Biochemist: A histidine, the residue that HPt domains use to relay phosphoryl groups, sits in this mostly helical site. Our target is an HPt domain-containing protein from Mesorhizobium, and our binder is a nanobody.

Target: MDVAQDALDKLLDLIGGDQDSLAELIESFLEESTLLVEQMRRAAESGDRSGLGRAAHTLKSSARDFGANQLSALCAAMEQSCRASMPGGAATEVELIADACDRVSGDLSSRLADLKRGGQPNEHRIGDTTT

Starting nanobody: QVQLVETGGGLVQAGGSLRLSCVASGGTFEDMLAGWFRQAPGKERDFVAGIVSGAGYIYYQDSVKGRFTISRDNAKNTVYLQMNSLKPEDTAVYYCKALVNPDDDDDDVDDVWGRGTLVTVSS

Here is the predicted structure of the unmutated complex.
């Protein structure tokens, strides 16, 4: 597990216990992290050092919000390596970040599924089947 | 090692305004989730407002929406709570909270609380 249940519970408290808002935060992360990893791959392929560093910085911050400390640490190392020059082996390090991000995304997706199951039953009468 | 200090509490008439400040040391709010909670006499500590560090999203308890505004000034390492249209029901000790990610290989998050600042709203 790359995201502790305790970290998500503490995040939930800080947003007022609003489970719909937690689900929205998770969904935003899943979308944003995918885009950031794609940006890192393109930057590593094209030699765009500053683009690689910026994408790593952003994913570092997003990972910290969920207590995904290993992912955040990998992004911090990438950001630091990008300060002076294009790191040797950047493409390999981006794939390590992508793998950690996939694990974090798996943990968050499991919590998201639990939030949706623990929410209301299909109270909103999808398709209005009682008419 | 992160420490939080609240200021700005006091006595104010209903309908008035106060701004609370929370200054951090030993860490930066840019890297932390932060929020405000309050505890009225004889009640449990209750959520007021929160700000998520990475996305900057802001959350409020329903009873304060439109009256209270949380904000962050990274240059001053300070989180604010602007309280307008104050009501006697807002009387409480207000606490600043931060969530801190330890700089180790544990998947921990630590709560850090300030000591609180008293807000009294007279009718």
């Amino acid at each position: 597990m790359d995201v502790a249940q305790d970290a998500l519970d503490k995040l939930l408290d800080l947003i007022g216990g609003d489970q719909d808002s937690l689900a929205e935060l998770i969904e935003s992360f899943l979308e944003e992290s995918t885009l950031l990893v794609e940006q890192m791959r393109r930057a590593a392929e094209s030699g765009d050092r500053s683009g690689l560093g910026r994408a790593a910085h952003t994913l570092k911050s997003s990972a910290r919000d969920f207590g995904a400390n290993q992912l955040s640490a990998l992004c911090a190392a990438m950001e630091q390596s990008c300060r002076a020059s294009m790191p040797g082996g950047a493409a390999t390090e981006v794939e390590l970040i992508a793998d950690a991000c996939d694990r974090v995304s798996g943990d968050l997706s499991s919590r998201l599924a639990d939030l949706k199951r623990g929410g209301q039953p299909n109270e909103h009468r999808i398709g209005d089947t009682t008419t | 090692q992160v420490q939080l200090v609240e200021t700005g509490g006091g006595l104010v008439q209903a309908g008035g305004s106060l701004r609370l400040s929370c200054v951090a040391s030993g860490g930066t709010f840019e890297d932390m989730l932060a929020g405000w909670f309050r505890q009225a006499p004889g009640k449990e500590r209750d959520f007021v407002a929160g700000i998520v560090s990475g996305a900057g999203y802001i959350y409020y308890q329903d009873s304060v929406k439109g009256r209270f505004t949380i904000s962050r000034d990274n240059a001053k390492n300070t989180v604010y709570l602007q309280m307008n249209s104050l009501k006697p029901e807002d009387t409480a000790v207000y606490y600043c909270k931060a969530l801190v990610n330890p700089d180790d290989d544990d998947d921990d998050v630590d709560d850090v609380w300030g000591r609180g600042t008293l807000v009294t709203v007279s009718s």

How do they meet?

Structural biologist: Every structure and binding effect we discuss is computed rather than measured. Numbering runs sequentially along each chain, without an antibody scheme. All three CDR loops contact the target, and the nanobody's framework residues Phe37 and Phe47 rest against target Leu14.

Biochemist: The first candidate is Y57R, in CDR2, where the tyrosine lies against target Leu25. What happens?

Structural biologist: Predicted affinity is higher, so this becomes the running best. Arginine keeps the Leu25 contact and adds a hydrogen bond to target Ser28, while nearby bonds to target Asp65 rearrange. Its long stem and polar tip probably suit this mixed surface.

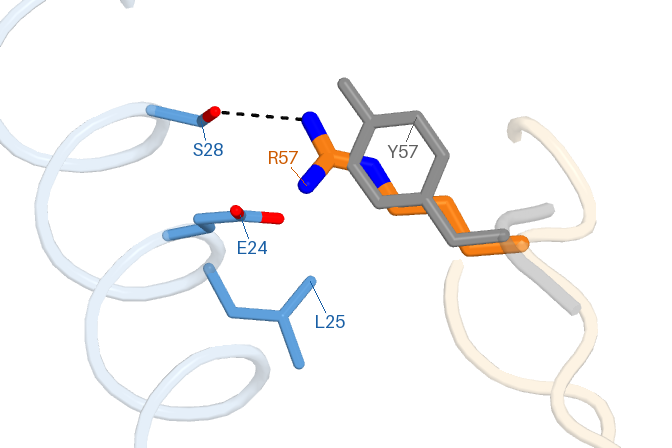
Y57R near target Glu24, Leu25 and Ser28, with the old side chain gray, the new one orange and target residues blue. Here and below, any dashes link polar atoms that lie close in one sampled model; the text counts only contacts that most of the models share.

Biochemist: Also in CDR2, Tyr59 touches target Ile15 and Ser21. What about Y59M?

Structural biologist: That substitution is expected to reduce affinity, so tyrosine stays. Methionine retains both neighbors and even reaches target Leu25. The contacts don't explain the loss, though a rigid ring may fit better than a flexible chain.

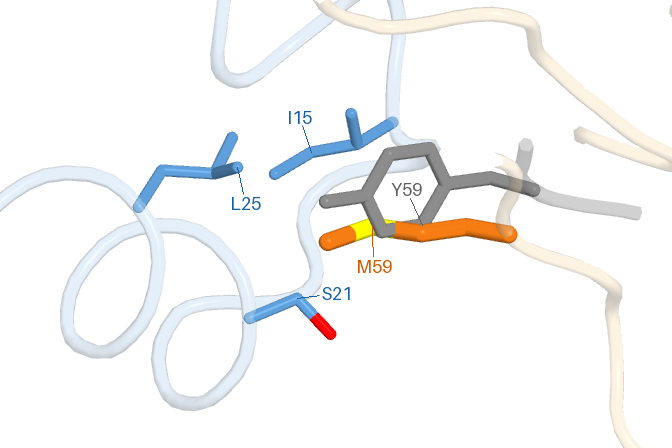
Y59M with target Ile15, Ser21 and Leu25.

Biochemist: In CDR3, Leu99 sits against target Lys10 and Leu14. How does L99M fare?

Structural biologist: It has lower predicted affinity than the running best and is dropped. Methionine touches Lys10 but loses Leu14, and binder Asp108 loses a backbone hydrogen bond to target Asn69. Leucine's branched shape probably fills this space better.

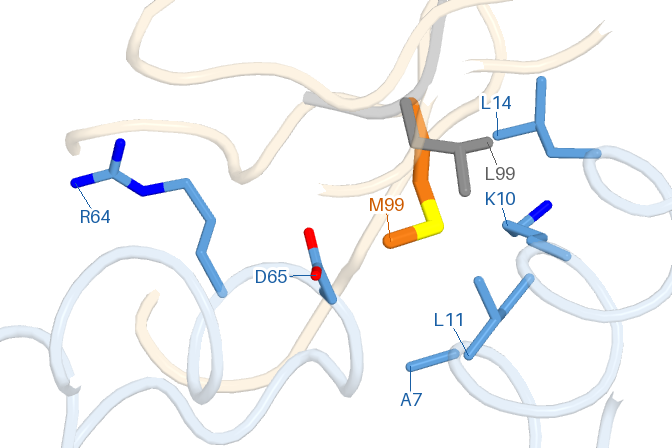
L99M amid target residues including Lys10, Leu11 and Leu14.

Biochemist: The backbone of Asp107, further along CDR3, hydrogen-bonds to target Asn69. What does D107Y do?

Structural biologist: Predicted affinity is about the same, and the running best stands. Tyrosine gives up that bond and leans against target Asp2, perhaps exchanging one modest contact for another.

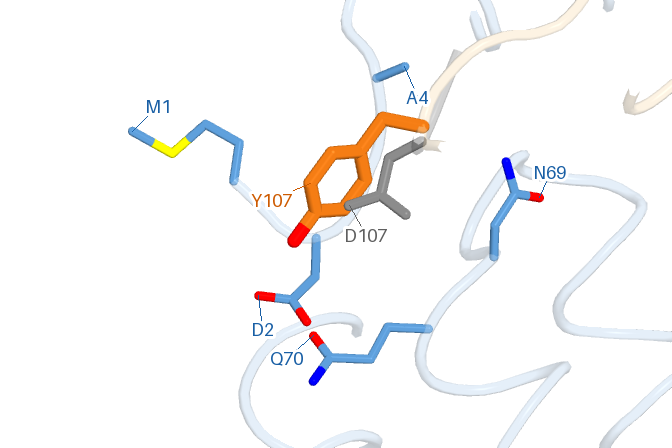
D107Y near target Asp2, Ala4 and Asn69.

Biochemist: Back at binder Leu99, beside target Lys10 and Leu14, what comes of L99I?

Structural biologist: Little change in affinity is expected, so leucine remains. Isoleucine keeps both contacts, which suggests that either branched hydrocarbon can serve here.

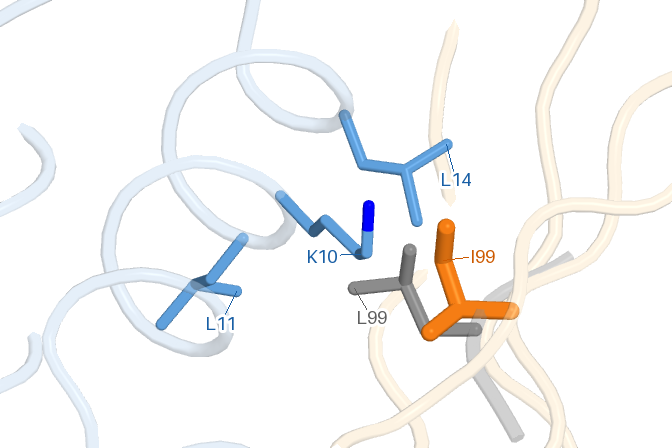
L99I with target Lys10, Leu11 and Leu14.

Biochemist: Asp31 in CDR1 only grazes target Ser61 and Arg64. And with D31S?

Structural biologist: The candidate is level with the running best in predicted affinity and isn't kept. Serine just brushes Arg64. The aspartate apparently contributes little in this pose, despite the positive charge nearby.

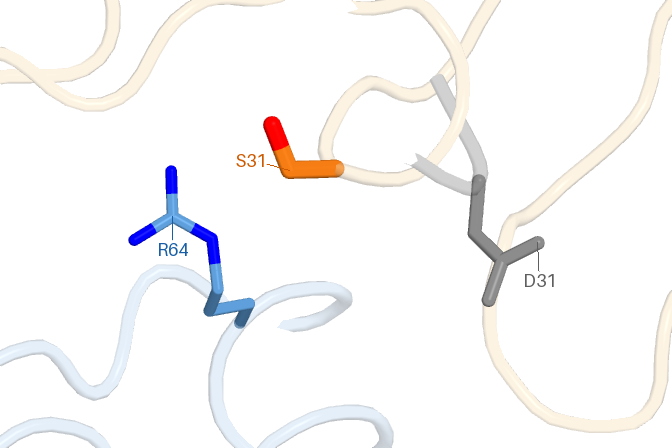
D31S beside target Arg64, with the old binder laid onto the new pose.

Biochemist: K97D reverses a charge in CDR3, where the lysine touches target Leu14. What is the result?

Structural biologist: Predicted affinity hardly moves, so lysine stays. Aspartate forms a salt bridge with target Lys10, but binder Val109 loses its backbone bond to that lysine, and nonpolar contacts shift around it. The gains and losses may cancel.

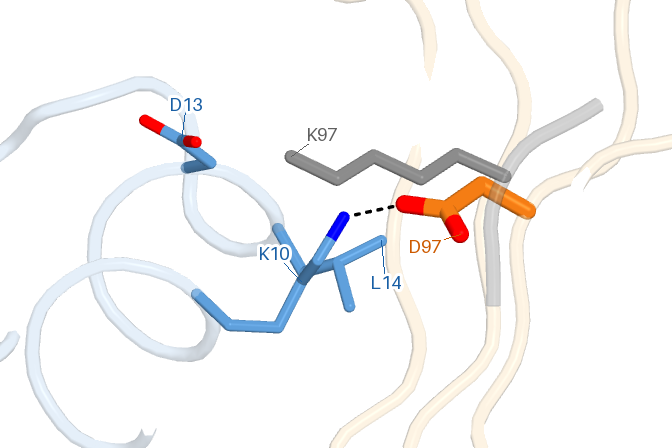
K97D with target Lys10, Asp13 and Leu14.

Biochemist: L99Y puts an aromatic ring where leucine meets target Lys10 and Leu14. How does it compare?

Structural biologist: Predicted affinity is far lower, and the substitution is discarded. Tyrosine touches both residues and hydrogen-bonds to target Asp13 and the backbone of Lys10. Accommodating a bulky, polar ring in this greasy spot may cost more than those bonds return.

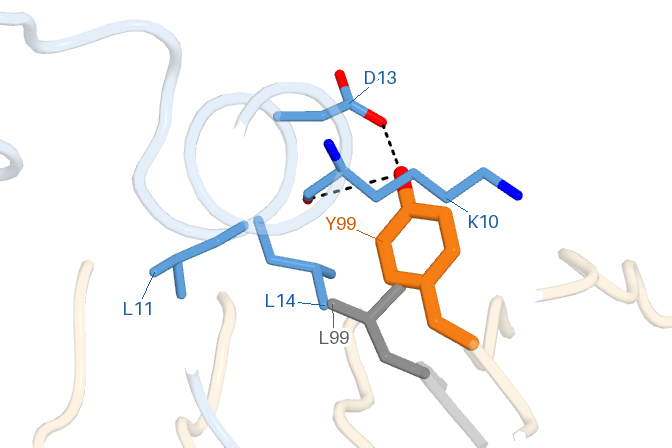
L99Y among target Lys10, Leu11, Asp13 and Leu14.

Biochemist: Gly35 in CDR1 makes only glancing contact with target Leu14. What about G35Y?

Structural biologist: It is expected to reduce affinity sharply, so glycine stays. The complex can't be modelled reliably, leaving no new contacts to interpret. There is plausibly no room for a ring here.

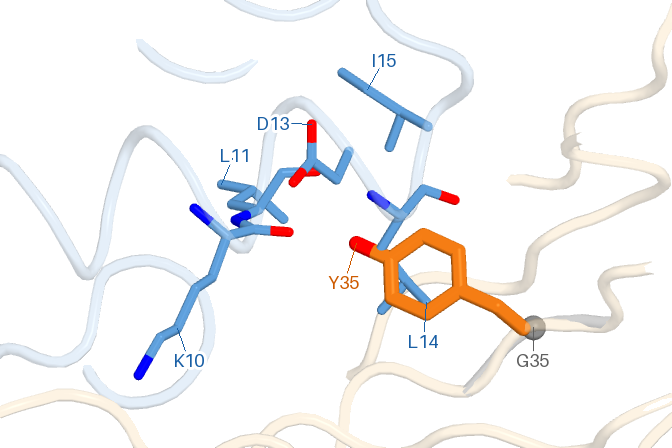
G35Y laid onto the earlier design's pose, near target Leu11, Leu14 and Ile15.

Biochemist: D107E lengthens the CDR3 acid whose backbone bonds to target Asn69. Does that matter?

Structural biologist: Predicted affinity is essentially unchanged, and aspartate is retained. Glutamate only skims target Ala4 and Asn69, and binder positions 107 and 108 both lose their backbone bonds to Asn69. Those bonds therefore seem dispensable.

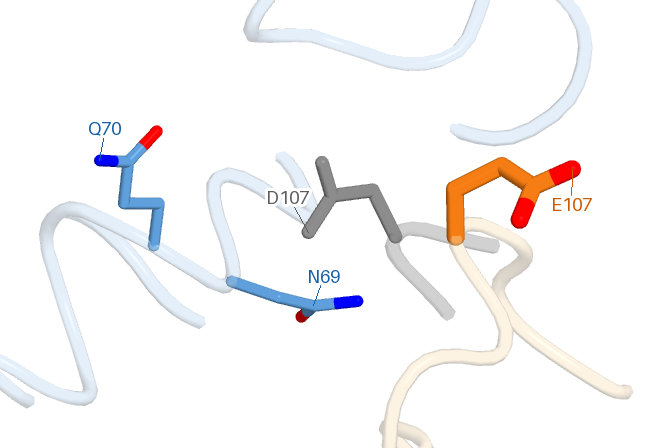
D107E beside target Asn69 and Gln70.

Biochemist: In the running best, Leu33 of CDR1 rests on target Asp65. What does L33M bring?

Structural biologist: No appreciable change in predicted affinity, so it isn't adopted. Methionine adds contacts with target Leu11 and Leu14, while binder Ser53 loses its backbone bond to Asp65. That loss, or methionine's flexibility, may offset the extra packing.

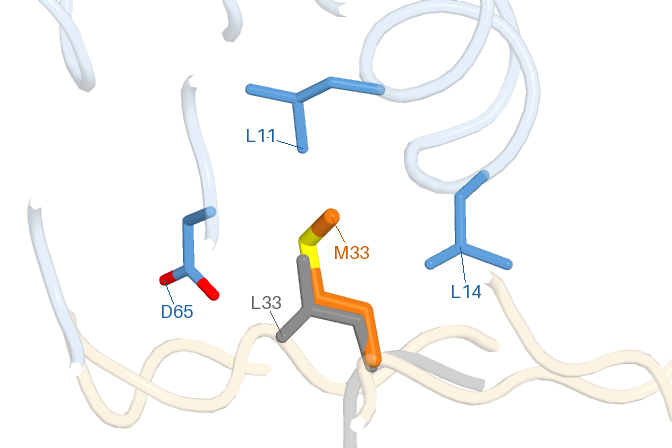
L33M with target Leu11, Leu14 and Asp65.

Biochemist: And L33F, replacing the same leucine against target Asp65?

Structural biologist: This candidate has much lower predicted affinity and is set aside. No trustworthy binding arrangement emerges, so the reason is uncertain. A rigid phenyl ring may crowd a space to which methionine can adapt.

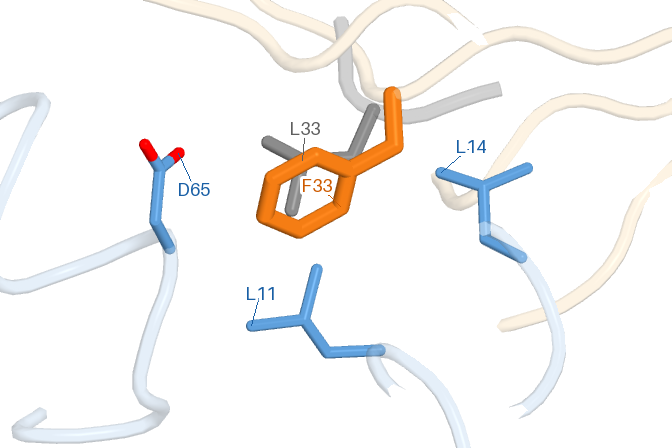
L33F with target Leu11, Leu14 and Asp65.

Biochemist: What if that leucine on target Asp65 becomes proline, L33P?

Structural biologist: Proline is expected to enhance affinity, and it joins Y57R in the running best. It touches target Leu14 and Asp65, and binder Ser53 gains a hydrogen bond to Asp65. Since methionine also reaches Leu14 without benefit, proline may help by being compact and restraining the CDR1 backbone.

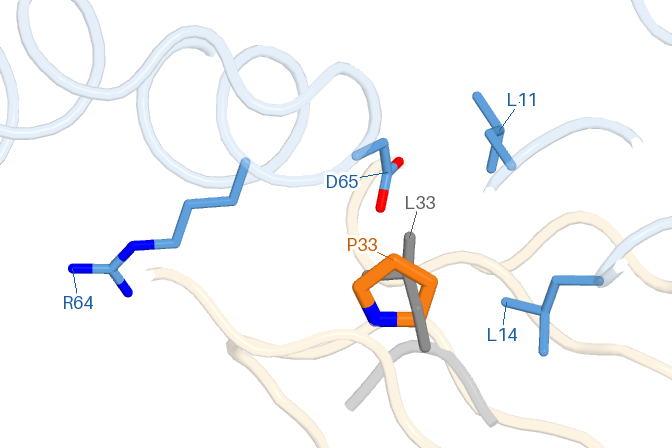
L33P near target Leu11, Leu14, Arg64 and Asp65.

Biochemist: With proline in place, binder Leu99 contacts target Lys10, Leu11 and Leu14. How does L99I do in this setting?

Structural biologist: Predicted affinity is again about level, and leucine stays. Isoleucine loses Leu11 but holds the other two, while binder Asp111 gains a salt bridge to Lys10. The position seems to accept either branching pattern in both settings.

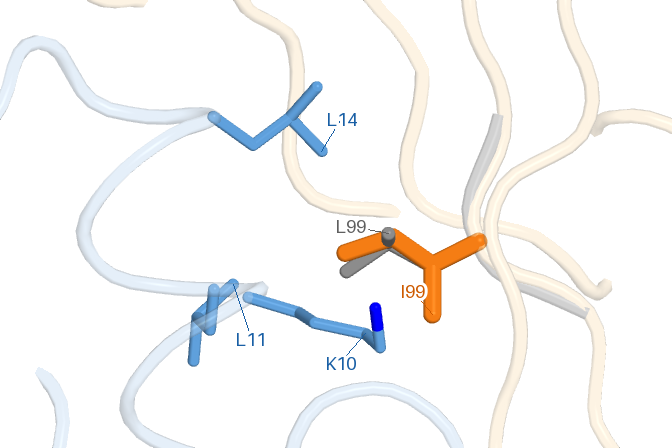
L99I in the proline-containing binder, with target Lys10, Leu11 and Leu14.

Biochemist: Gly54 in CDR2 bonds to target Asp65 through its backbone. What follows from G54V?

Structural biologist: Predicted affinity is higher, making this the running best. Valine preserves the backbone bond and nestles among target Leu25, Ser28, Phe29, Ser62, Asp65 and Phe66. Filling that partly hydrophobic hollow probably outweighs the loss of one hydrogen bond from binder Ser53 to Asp65.

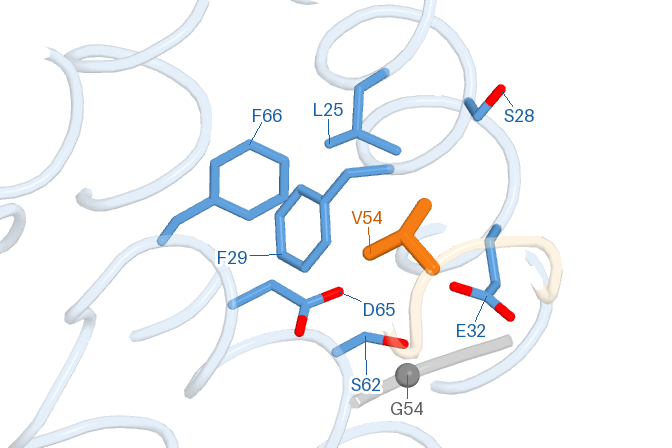
G54V among target residues including Leu25, Phe29, Asp65 and Phe66.

Biochemist: Which design is best overall?

Structural biologist: The one combining Y57R, L33P and G54V. Its predicted affinity is far higher than the starting nanobody's, and its interface is modelled with confidence.

Final nanobody: QVQLVETGGGLVQAGGSLRLSCVASGGTFEDMPAGWFRQAPGKERDFVAGIVSVAGRIYYQDSVKGRFTISRDNAKNTVYLQMNSLKPEDTAVYYCKALVNPDDDDDDVDDVWGRGTLVTVSS

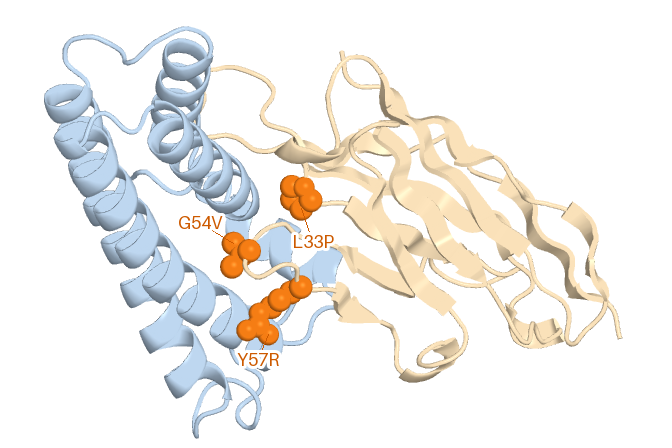
The final complex, with the target pale blue, the binder pale orange and the side chains from L33P, G54V and Y57R as orange spheres.

Biochemist: So what does this target want from a binder?

Structural biologist: The predictions favor close-fitting nonpolar cover over two patches. Around target Leu14, that means the binder's Phe37 and Phe47, a compact proline at 33, and leucine or isoleucine at 99. Around target Leu25, they favor a small hydrophobic side chain such as valine at binder position 54 and an arginine at 57 that reaches target Ser28. Tyrosine is preferred to methionine at 59, over target Ile15.

Polar contacts border these patches. In the final model, the CDR2 backbone bonds to target Asp65, binder Glu30 to target His57, and binder Asn101 to target Asn69, while binder Asp31 pairs with target Lys60 and Arg64. Their individual worth in that design is untested. Binder position 107 appears tolerant.

The predictions argue against aromatic rings at binder positions 33, 35 and 99, and against methionine at 99. Extra contacts alone don't ensure higher predicted affinity, and added bulk seems to pay only where the target has room for it.